The target was a DUF1818 domain-containing protein from Cyanophyceae.

Target sequence: MTHDRAPQSSSSPVAPSRLVKEGEGWRLGWDPAAPVFQGLVGGSDWAFELTAAELADFCRLVQELATTMAEMEGLVMAEEQLTLEAASDRLGLEAEGFAHAYDLTLILHQGRGAEGHWCPGAVAELVRAVQGLQVFC

Starting minibinder sequence: MDYIRIKLRFSEESSSSARERYRYLMVAFLLKSNPNYEIKLKELRSKGRSIEHMEEAFNALAESMPRKEFIKRLKEFRELIKQ

In silico complex, binder last:
């Protein structure tokens, strides 16, 4: 009786779609195979793991904030700044600055206690990345 | 509960008479949708046109109605002043 094992396993040809996007000052990740934290958002030297529900809230509210800022452009004077606050049960977001150049702050709610910040250049790219992420969800 | 809230942020730059006038006219326009607008307009006139007073009024009006309605009213104001 022999117990030599045949070579095992090949790579799976059908893996869940995993997405990682990044740029100067921002990171955005989606790993549907992860057991708890399928999402990731971050900057150059920080990142938060997010549940799928938290990432969904983040993406939805970021897009609503970006749309609202774009709608406000030209409705206030060019030298005026805005603060937009958005929230869900799981997280809060604050966009602050000019309608065309604003920063973004994320606060995760209850038991998470995390806060992250993106400068205006990173926000513009992050918003575009968030818009593209919905293709893979 | 999802929500989005719009606020003007006080500028560090000194205000200009053009900025004060623009904001005053915008706030007066937004007040026209309020049932007590004539009383509130008289109160607004008595406080003057300082940018601080106008930003407070703007923020109160933004809180007083749904966001999409507020933005629609702002767009209506912009179209009106182009004439």
């Amino acid at each position: 009786m022999t117990h030599d094992r045949a070579p095992q396993s090949s790579s799976s040809p059908v893996a869940p779609s995993r997405l990682v996007k990044e740029g100067e000052g921002w990171r955005l990740g989606w790993d549907p195979a992860a057991p708890v934290f399928q999402g990731l958002v971050g900057g150059s030297d920080w990142a938060f793991e997010l549940t799928a529900a938290e990432l969904a809230d983040f993406c939805r509210l970021v897009q609503e904030l970006a749309t609202t800022m774009a709608e406000m452009e030209g409705l206030v004077m060019a030298e005026e700044q805005l603060t937009l606050e958005a929230a869900s049960d799981r997280l809060g977001l604050e966009a602050e600055g000019f309608a065309h150049a604003y920063d973004l702050t994320l606060i995760l709610h209850q038991g998470r206690g995390a806060e992250g910040h993106w400068c205006p250049g990173a926000v513009a790219e992050l918003v575009r990345a968030v818009q593209g992420l919905q293709v893979f969800c | 509960m999802d929500y989005i809230r719009i606020k003007l942020r006080f500028s560090e730059e000194s205000s200009s008479s053009a900025r004060e006038r623009y904001r005053y006219l915008m706030v007066a326009f937004l007040l026209k949708s309020n049932p007590n607008y004539e009383i509130k307009l008289k109160e607004l006139r008595s406080k003057g046109r300082s940018i601080e007073h106008m930003e407070e009024a703007f923020n109160a009006l933004a809180e007083s109605m749904p966001r999409k309605e507020f933005i629609k009213r702002l767009k209506e104001f912009r179209e009106l002043i182009k004439q």

The structures and binding effects described here, however plausible, were computed rather than measured.

## Variant 1: R5E

R5E brought no real departure from the parent, here the starting design, in predicted affinity. Arg5, on the binder's first strand, had made a backbone hydrogen bond and a salt bridge with target Glu85. Glutamate kept the backbone bond while putting like charges close together, which suggested that strand pairing mattered more here than charge. The change was not kept.

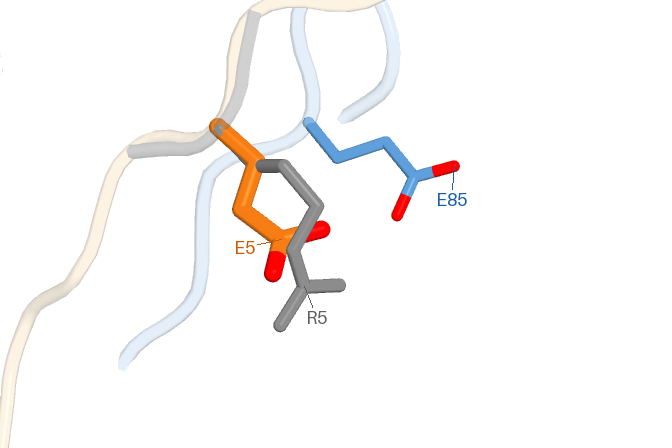
R5E beside target Glu85, with the old side chain in gray, the new one in orange and the target in blue. The close-ups each come from a single predicted structure, whose polar contacts are dashed; the text counts only contacts that most of the models share.

## Variant 2: M26R

With M26R, the parent was predicted to be outperformed as a binder. Met26, on the binder's first helix, had only grazed target Leu75, whereas arginine formed a salt bridge with target Glu80. Pairing a long, positive side chain with this acid probably outweighed the loss of a hydrogen bond from binder Tyr22 to the target's Leu75 backbone. This variant became the parent.

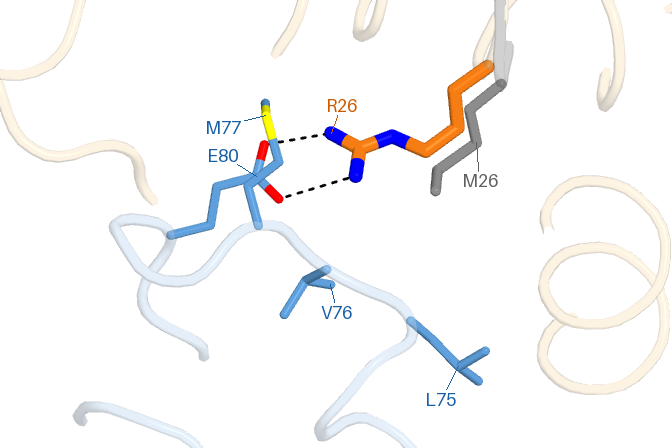
M26R with target Leu75, Val76, Met77 and Glu80.

## Variant 3: M1S, F10V, Y22D

The predicted affinity for M1S, F10V and Y22D together was classed as improved. At the binder's N-terminus, Ser1 gave up a backbone hydrogen bond to target Asp89 and only brushed that residue and Ala87. Val10 on the strand still rested against target Glu80, and Asp22 on the first helix against target Met77, as their aromatic predecessors had. These contacts did not explain the gain, and no single change could be credited. All three were carried forward with M26R.

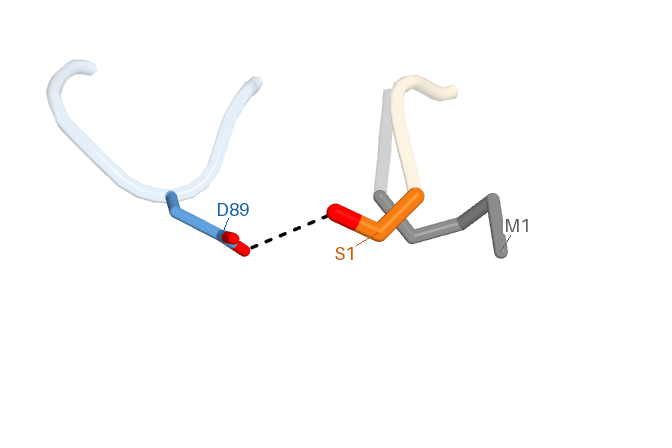
M1S near target Asp89.

## Variant 4: R9S

Checked in silico, R9S looked like a wash. Binder Arg9 had paired with target Gln81 backbone to backbone, and serine did the same. Since that bond used main-chain atoms, the long charged side chain appeared dispensable. The parent stayed as it was.

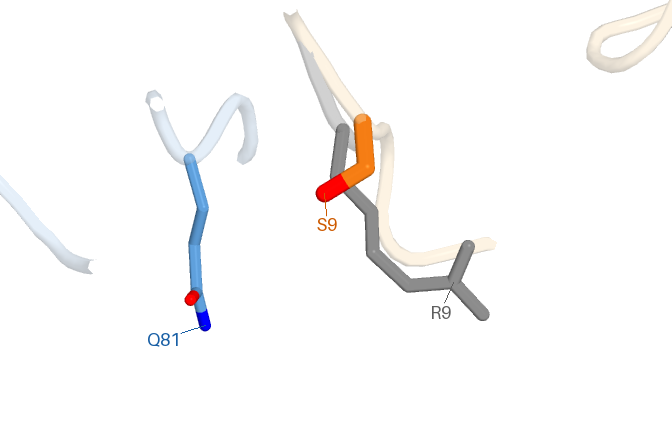
R9S beside target Gln81.

## Variant 5: Y3N, E12D, R19L

Y3N, E12D and R19L brought a decline from the parent in predicted affinity. On the binder's strand, Asn3 lost the backbone bond and packing that tyrosine had made with target Ala87, and Ile4 lost contact with target Ala86. On the first helix, Leu19 still met target Met77 but could not replace arginine's salt bridge to Glu79, and binder Arg23 lost both of those partners. Loop residue Asp12 gained only a glancing contact with target Glu79. Either the frayed strand or the lost charge pairs could have been responsible, and the changes were dropped.

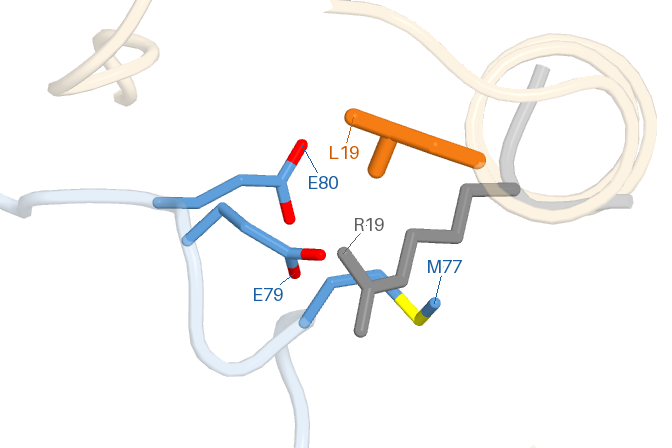
R19L with target Met77, Glu79 and Glu80.

## Variant 6: L74V

With L74V, the parent was predicted to be roughly matched as a binder. Leu74, on the binder's fourth helix, had lain against target Met72 and Leu75, and the shorter valine reached only Leu75. Binder Ile4, Ile6 and Leu8 also lost contact with target Leu65, Met72 and Val76, respectively. The hydrophobic patch seemed to tolerate some loosening, but Leu74 was retained.

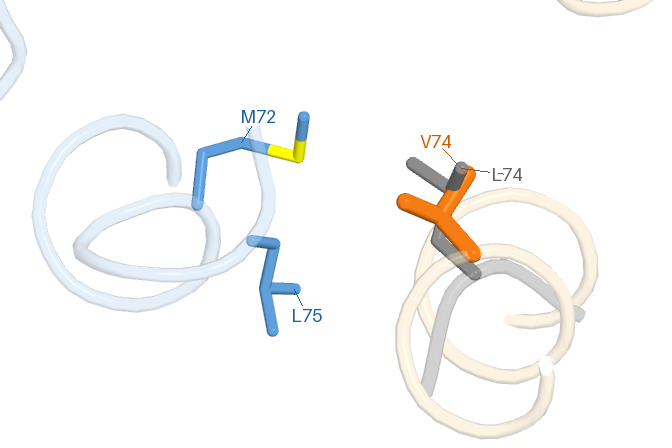
L74V with target Met72 and Leu75.

## Variant 7: K7R

The modelled affinity for K7R was essentially unaltered. Arginine kept this strand position's backbone bond to target Thr83 but, despite its positive charge, did not reproduce lysine's salt bridge with target Glu85. Binder Arg9 gained a hydrogen bond to target Gln81, while binder Val10 came away from target Glu80. As at position 5, the bridge to Glu85 looked optional. The change was not kept.

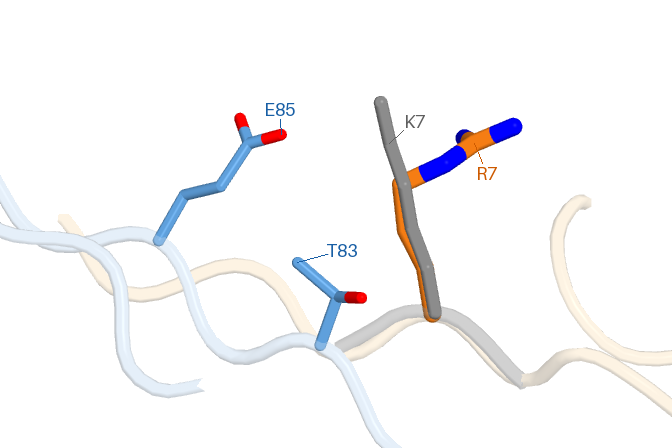
K7R with target Thr83 and Glu85.

## Variant 8: S11A

In silico, S11A looked like neither an upgrade nor a downgrade. In the loop after the binder's first strand, alanine preserved serine's backbone bond to target Glu79 and added packing against target Gln81, which also gained a hydrogen bond from binder Arg9. These additions apparently counted for little, and the parent stood.

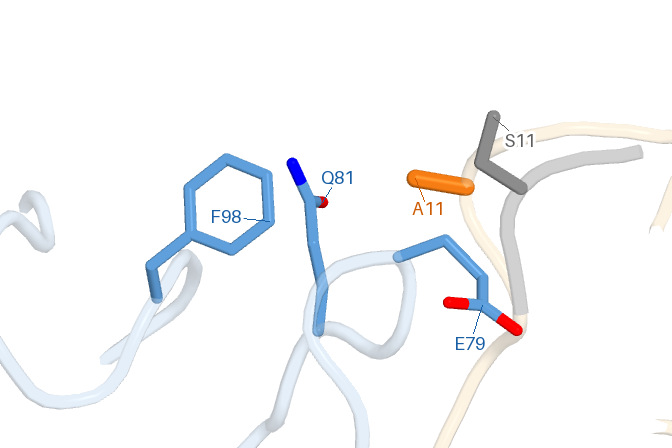
S11A with target Glu79, Gln81 and Phe98.

## Variant 9: L8I, R9L, S14K

L8I, R9L and S14K produced no clear departure from the parent's computed affinity. Binder Leu8 had sat against target Val76 and Glu80, but the beta-branched isoleucine only skimmed them, and binder Val10 lost its Glu80 contact too. Leu9 kept the strand's backbone bond to target Gln81, and Lys14 in the loop touched target Glu79 as serine had, without forming a salt bridge. Intact strand pairing may have cushioned the looser fit. None of the changes was kept.

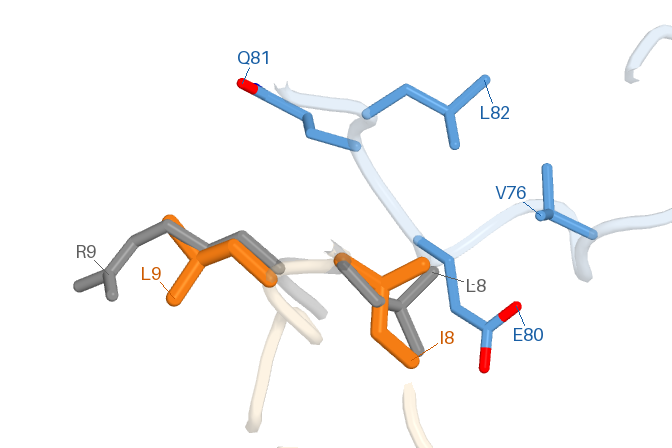
L8I and R9L with target Val76, Glu80, Gln81 and Leu82.

## Variant 10: K7F, R19Y, R26M

Against K7F, R19Y and R26M, the parent was predicted to be by far the better binder. Binder Lys7, Arg19 and Arg26 had formed salt bridges with target Glu85, Glu79 and Glu80, respectively, and all were lost. On the strand, Phe7 kept its backbone bond and lay across target Thr83 and Glu85. On the first helix, Tyr19 touched target Met77 and hydrogen-bonded to Glu80, Met26 scarcely reached target Leu75, and Arg23 switched from target Glu79 to Glu80. Stripping positive charge from a surface facing so many acids was the likely cause, and the changes were discarded.

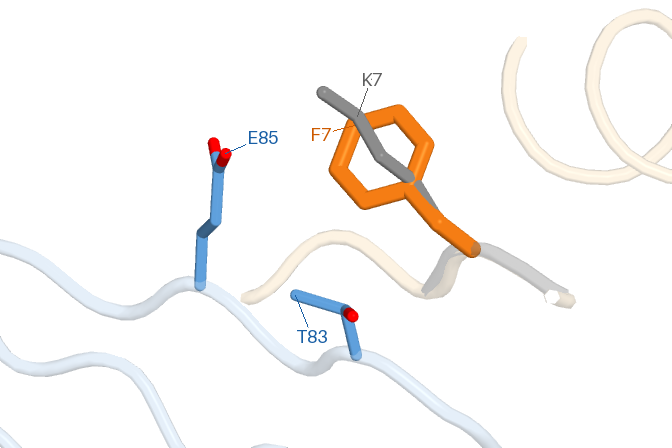
K7F with target Thr83 and Glu85.

## Variant 11: R5N

The predicted affinity for R5N was classed as about unchanged. Asparagine held the strand's backbone bond to target Glu85 but lost the salt bridge, while binder Lys75 gained one with target Glu71. Together with R5E, this suggested that position 5 contributed mainly through its backbone. The parent was retained.

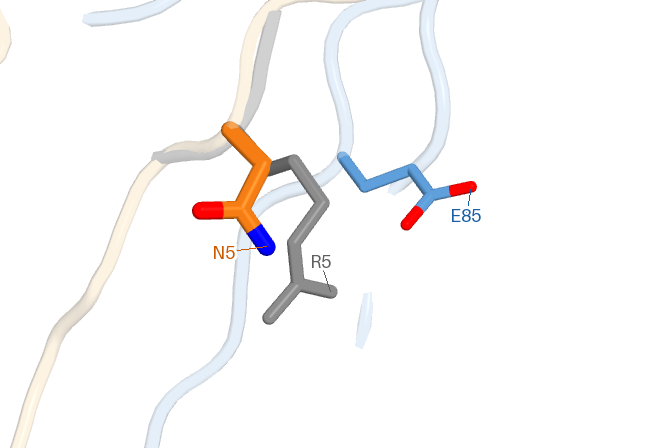
R5N beside target Glu85.

## Variant 12: S14R, D22L, R67E

Checked computationally, S14R, D22L and R67E looked like a large downgrade. In the parent, loop residue Ser14 had touched target Glu79, Asp22 on the first helix had touched target Met77, and Arg67 on the fourth helix had formed a salt bridge with target Glu64. None of the replacements held a steady contact, and binder Ile4, Leu8 and Arg19 lost some packing as well. Reversing a charge near target Glu64 was a plausible cause, though it was never tested alone. The changes were dropped.

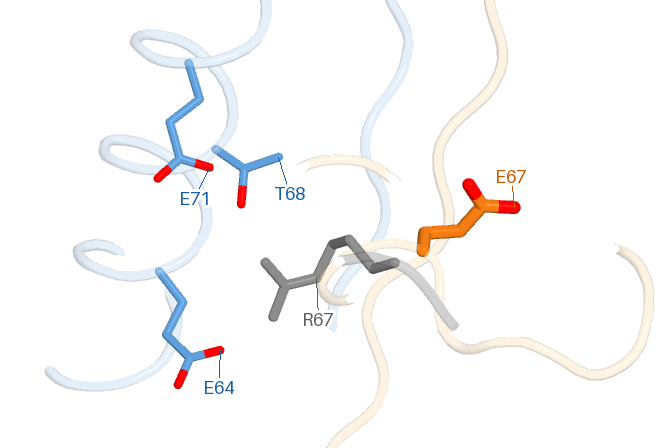
R67E with target Glu64, Thr68 and Glu71.

## Variant 13: Y3V, S11A, R23N

Y3V, S11A and R23N led to a fall from the parent's predicted affinity. On the strand, Val3 kept the backbone bond to target Ala87 but lacked tyrosine's packing there. In the loop, Ala11 lost the backbone bond to target Glu79 that it had kept as a lone change. On the first helix, Asn23 traded arginine's contact with target Met77 and salt bridge to Glu79 for a hydrogen bond to Glu80. Because S11A alone had been neutral, the other changes or the combination probably caused the fall. The parent stood.

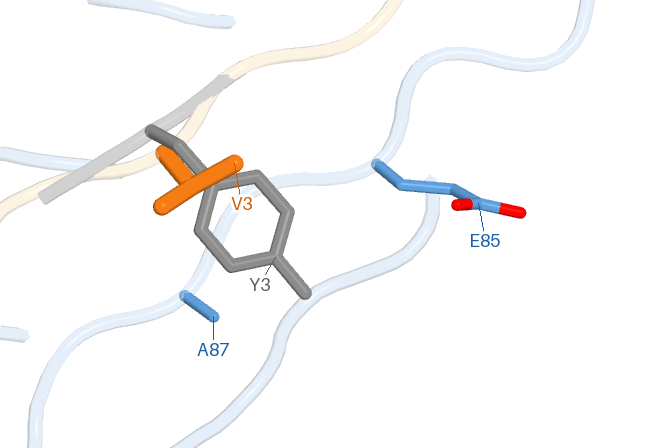
Y3V with target Glu85 and Ala87.

## Variant 14: R5N, R23L, R26Y

Set against R5N, R23L and R26Y, the parent was expected to be much the better binder. Asn5 again kept only the strand's backbone bond to target Glu85. On the first helix, Leu23 lost arginine's hold on target Met77 and Glu79, and Tyr26 replaced the salt bridge to target Glu80 with a hydrogen bond to the target's Leu75 backbone. R5N alone had been neutral, which pointed to the loss of the helix arginines. Nothing was carried forward.

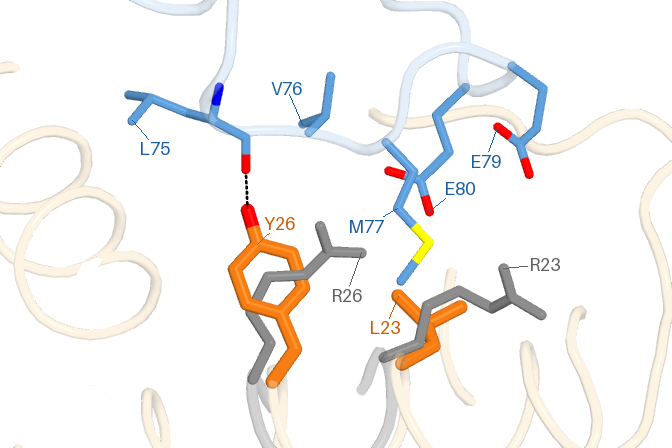
R26Y and R23L with target Leu75, Val76, Met77, Glu79 and Glu80.

## Variant 15: S11G, R19Y, R26M

The modelled affinity for S11G, R19Y and R26M was severely compromised. Flexible Gly11 lost the binder loop's backbone bond to target Glu79. On the first helix, Tyr19 lay against target Met77 and Glu79 without a salt bridge, and Met26 gave up the bridge to target Glu80. Binder Arg23 again moved from target Glu79 to Glu80. This variant shared R19Y and R26M with variant 10, suggesting that neutral side chains could not stand in for this pair of arginines. The changes were discarded.

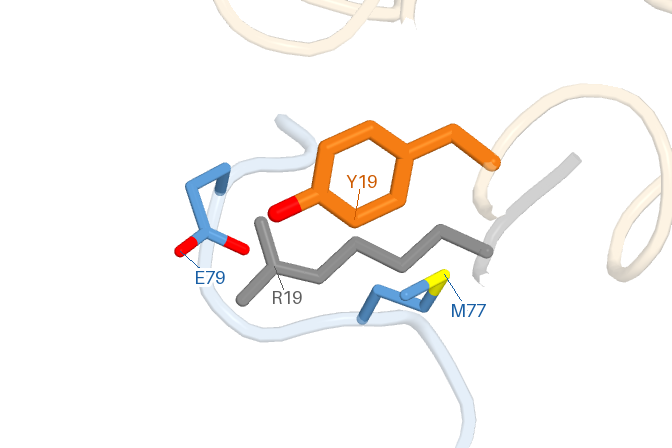
R19Y with target Met77 and Glu79.

## Variant 16: R23L

Checked in silico, R23L alone looked like a wash. Leucine on the first helix lost arginine's contact with target Met77 and its salt bridge to Glu79, and only grazed Glu80. Some packing disappeared at binder positions 8, 10 and 14, while binder Arg9 gained contacts with target Gln81 and Arg19 with target Glu80. Binder Arg23 thus seemed dispensable while Arg19 and Arg26 remained, implicating R26Y, alone or in combination, in the large drop of variant 14. The parent was retained.

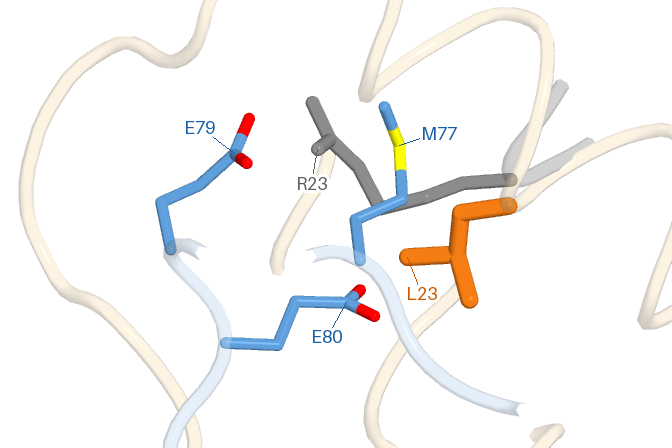
R23L with target Met77, Glu79 and Glu80.

## Final design

The best design was variant 3, which carried M1S, F10V, Y22D and M26R. It was predicted to bind far better than the starting design, and its interface was modelled with confidence.

Final sequence: SDYIRIKLRVSEESSSSARERDRYLRVAFLLKSNPNYEIKLKELRSKGRSIEHMEEAFNALAESMPRKEFIKRLKEFRELIKQ

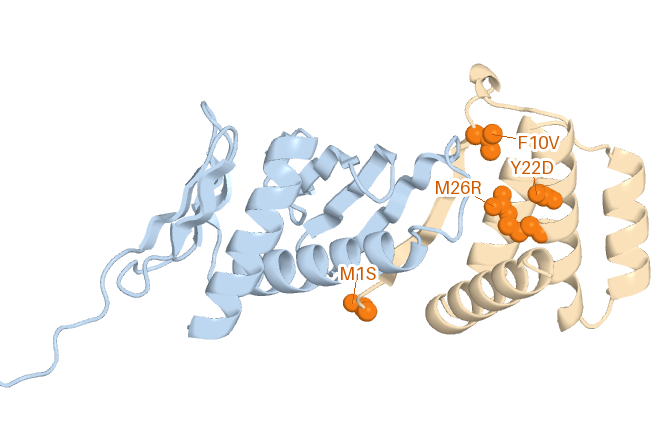
The final complex, with the target in pale blue, the binder in pale orange and the side chains that differ from the start as orange spheres.

## What the predictions favored

The predictions favored a binder strand paired with the target's strand, with backbone bonds from binder positions 3, 5, 7 and 9 to target Ala87, Glu85, Thr83 and Gln81, extended by binder Ser11 to target Glu79. Positions 5, 7 and 9 tolerated the single changes tried. Tyrosine was the safer choice at position 3, although it was only replaced alongside other residues.

Hydrophobic side chains at binder positions 4, 6, 8 and 74 covered the target's nonpolar surface around Leu65, Met72, Leu75, Val76 and Leu84. Modest aliphatic swaps at 8 and 74 were tolerated without benefit.

The clearest preference was for positive charge on the first helix, facing target Glu79 and Glu80. Binder Arg26 had the strongest support, as the only change to improve the prediction by itself. The case for binder Arg19, and for Arg67 opposite target Glu64, rested on combined changes, while Arg23 could be spared on its own. The predictions argued against neutral replacements for Arg26 and, less directly, against neutralizing Arg19, placing an acid at position 67 or loosening the contacts at either end of the paired strand.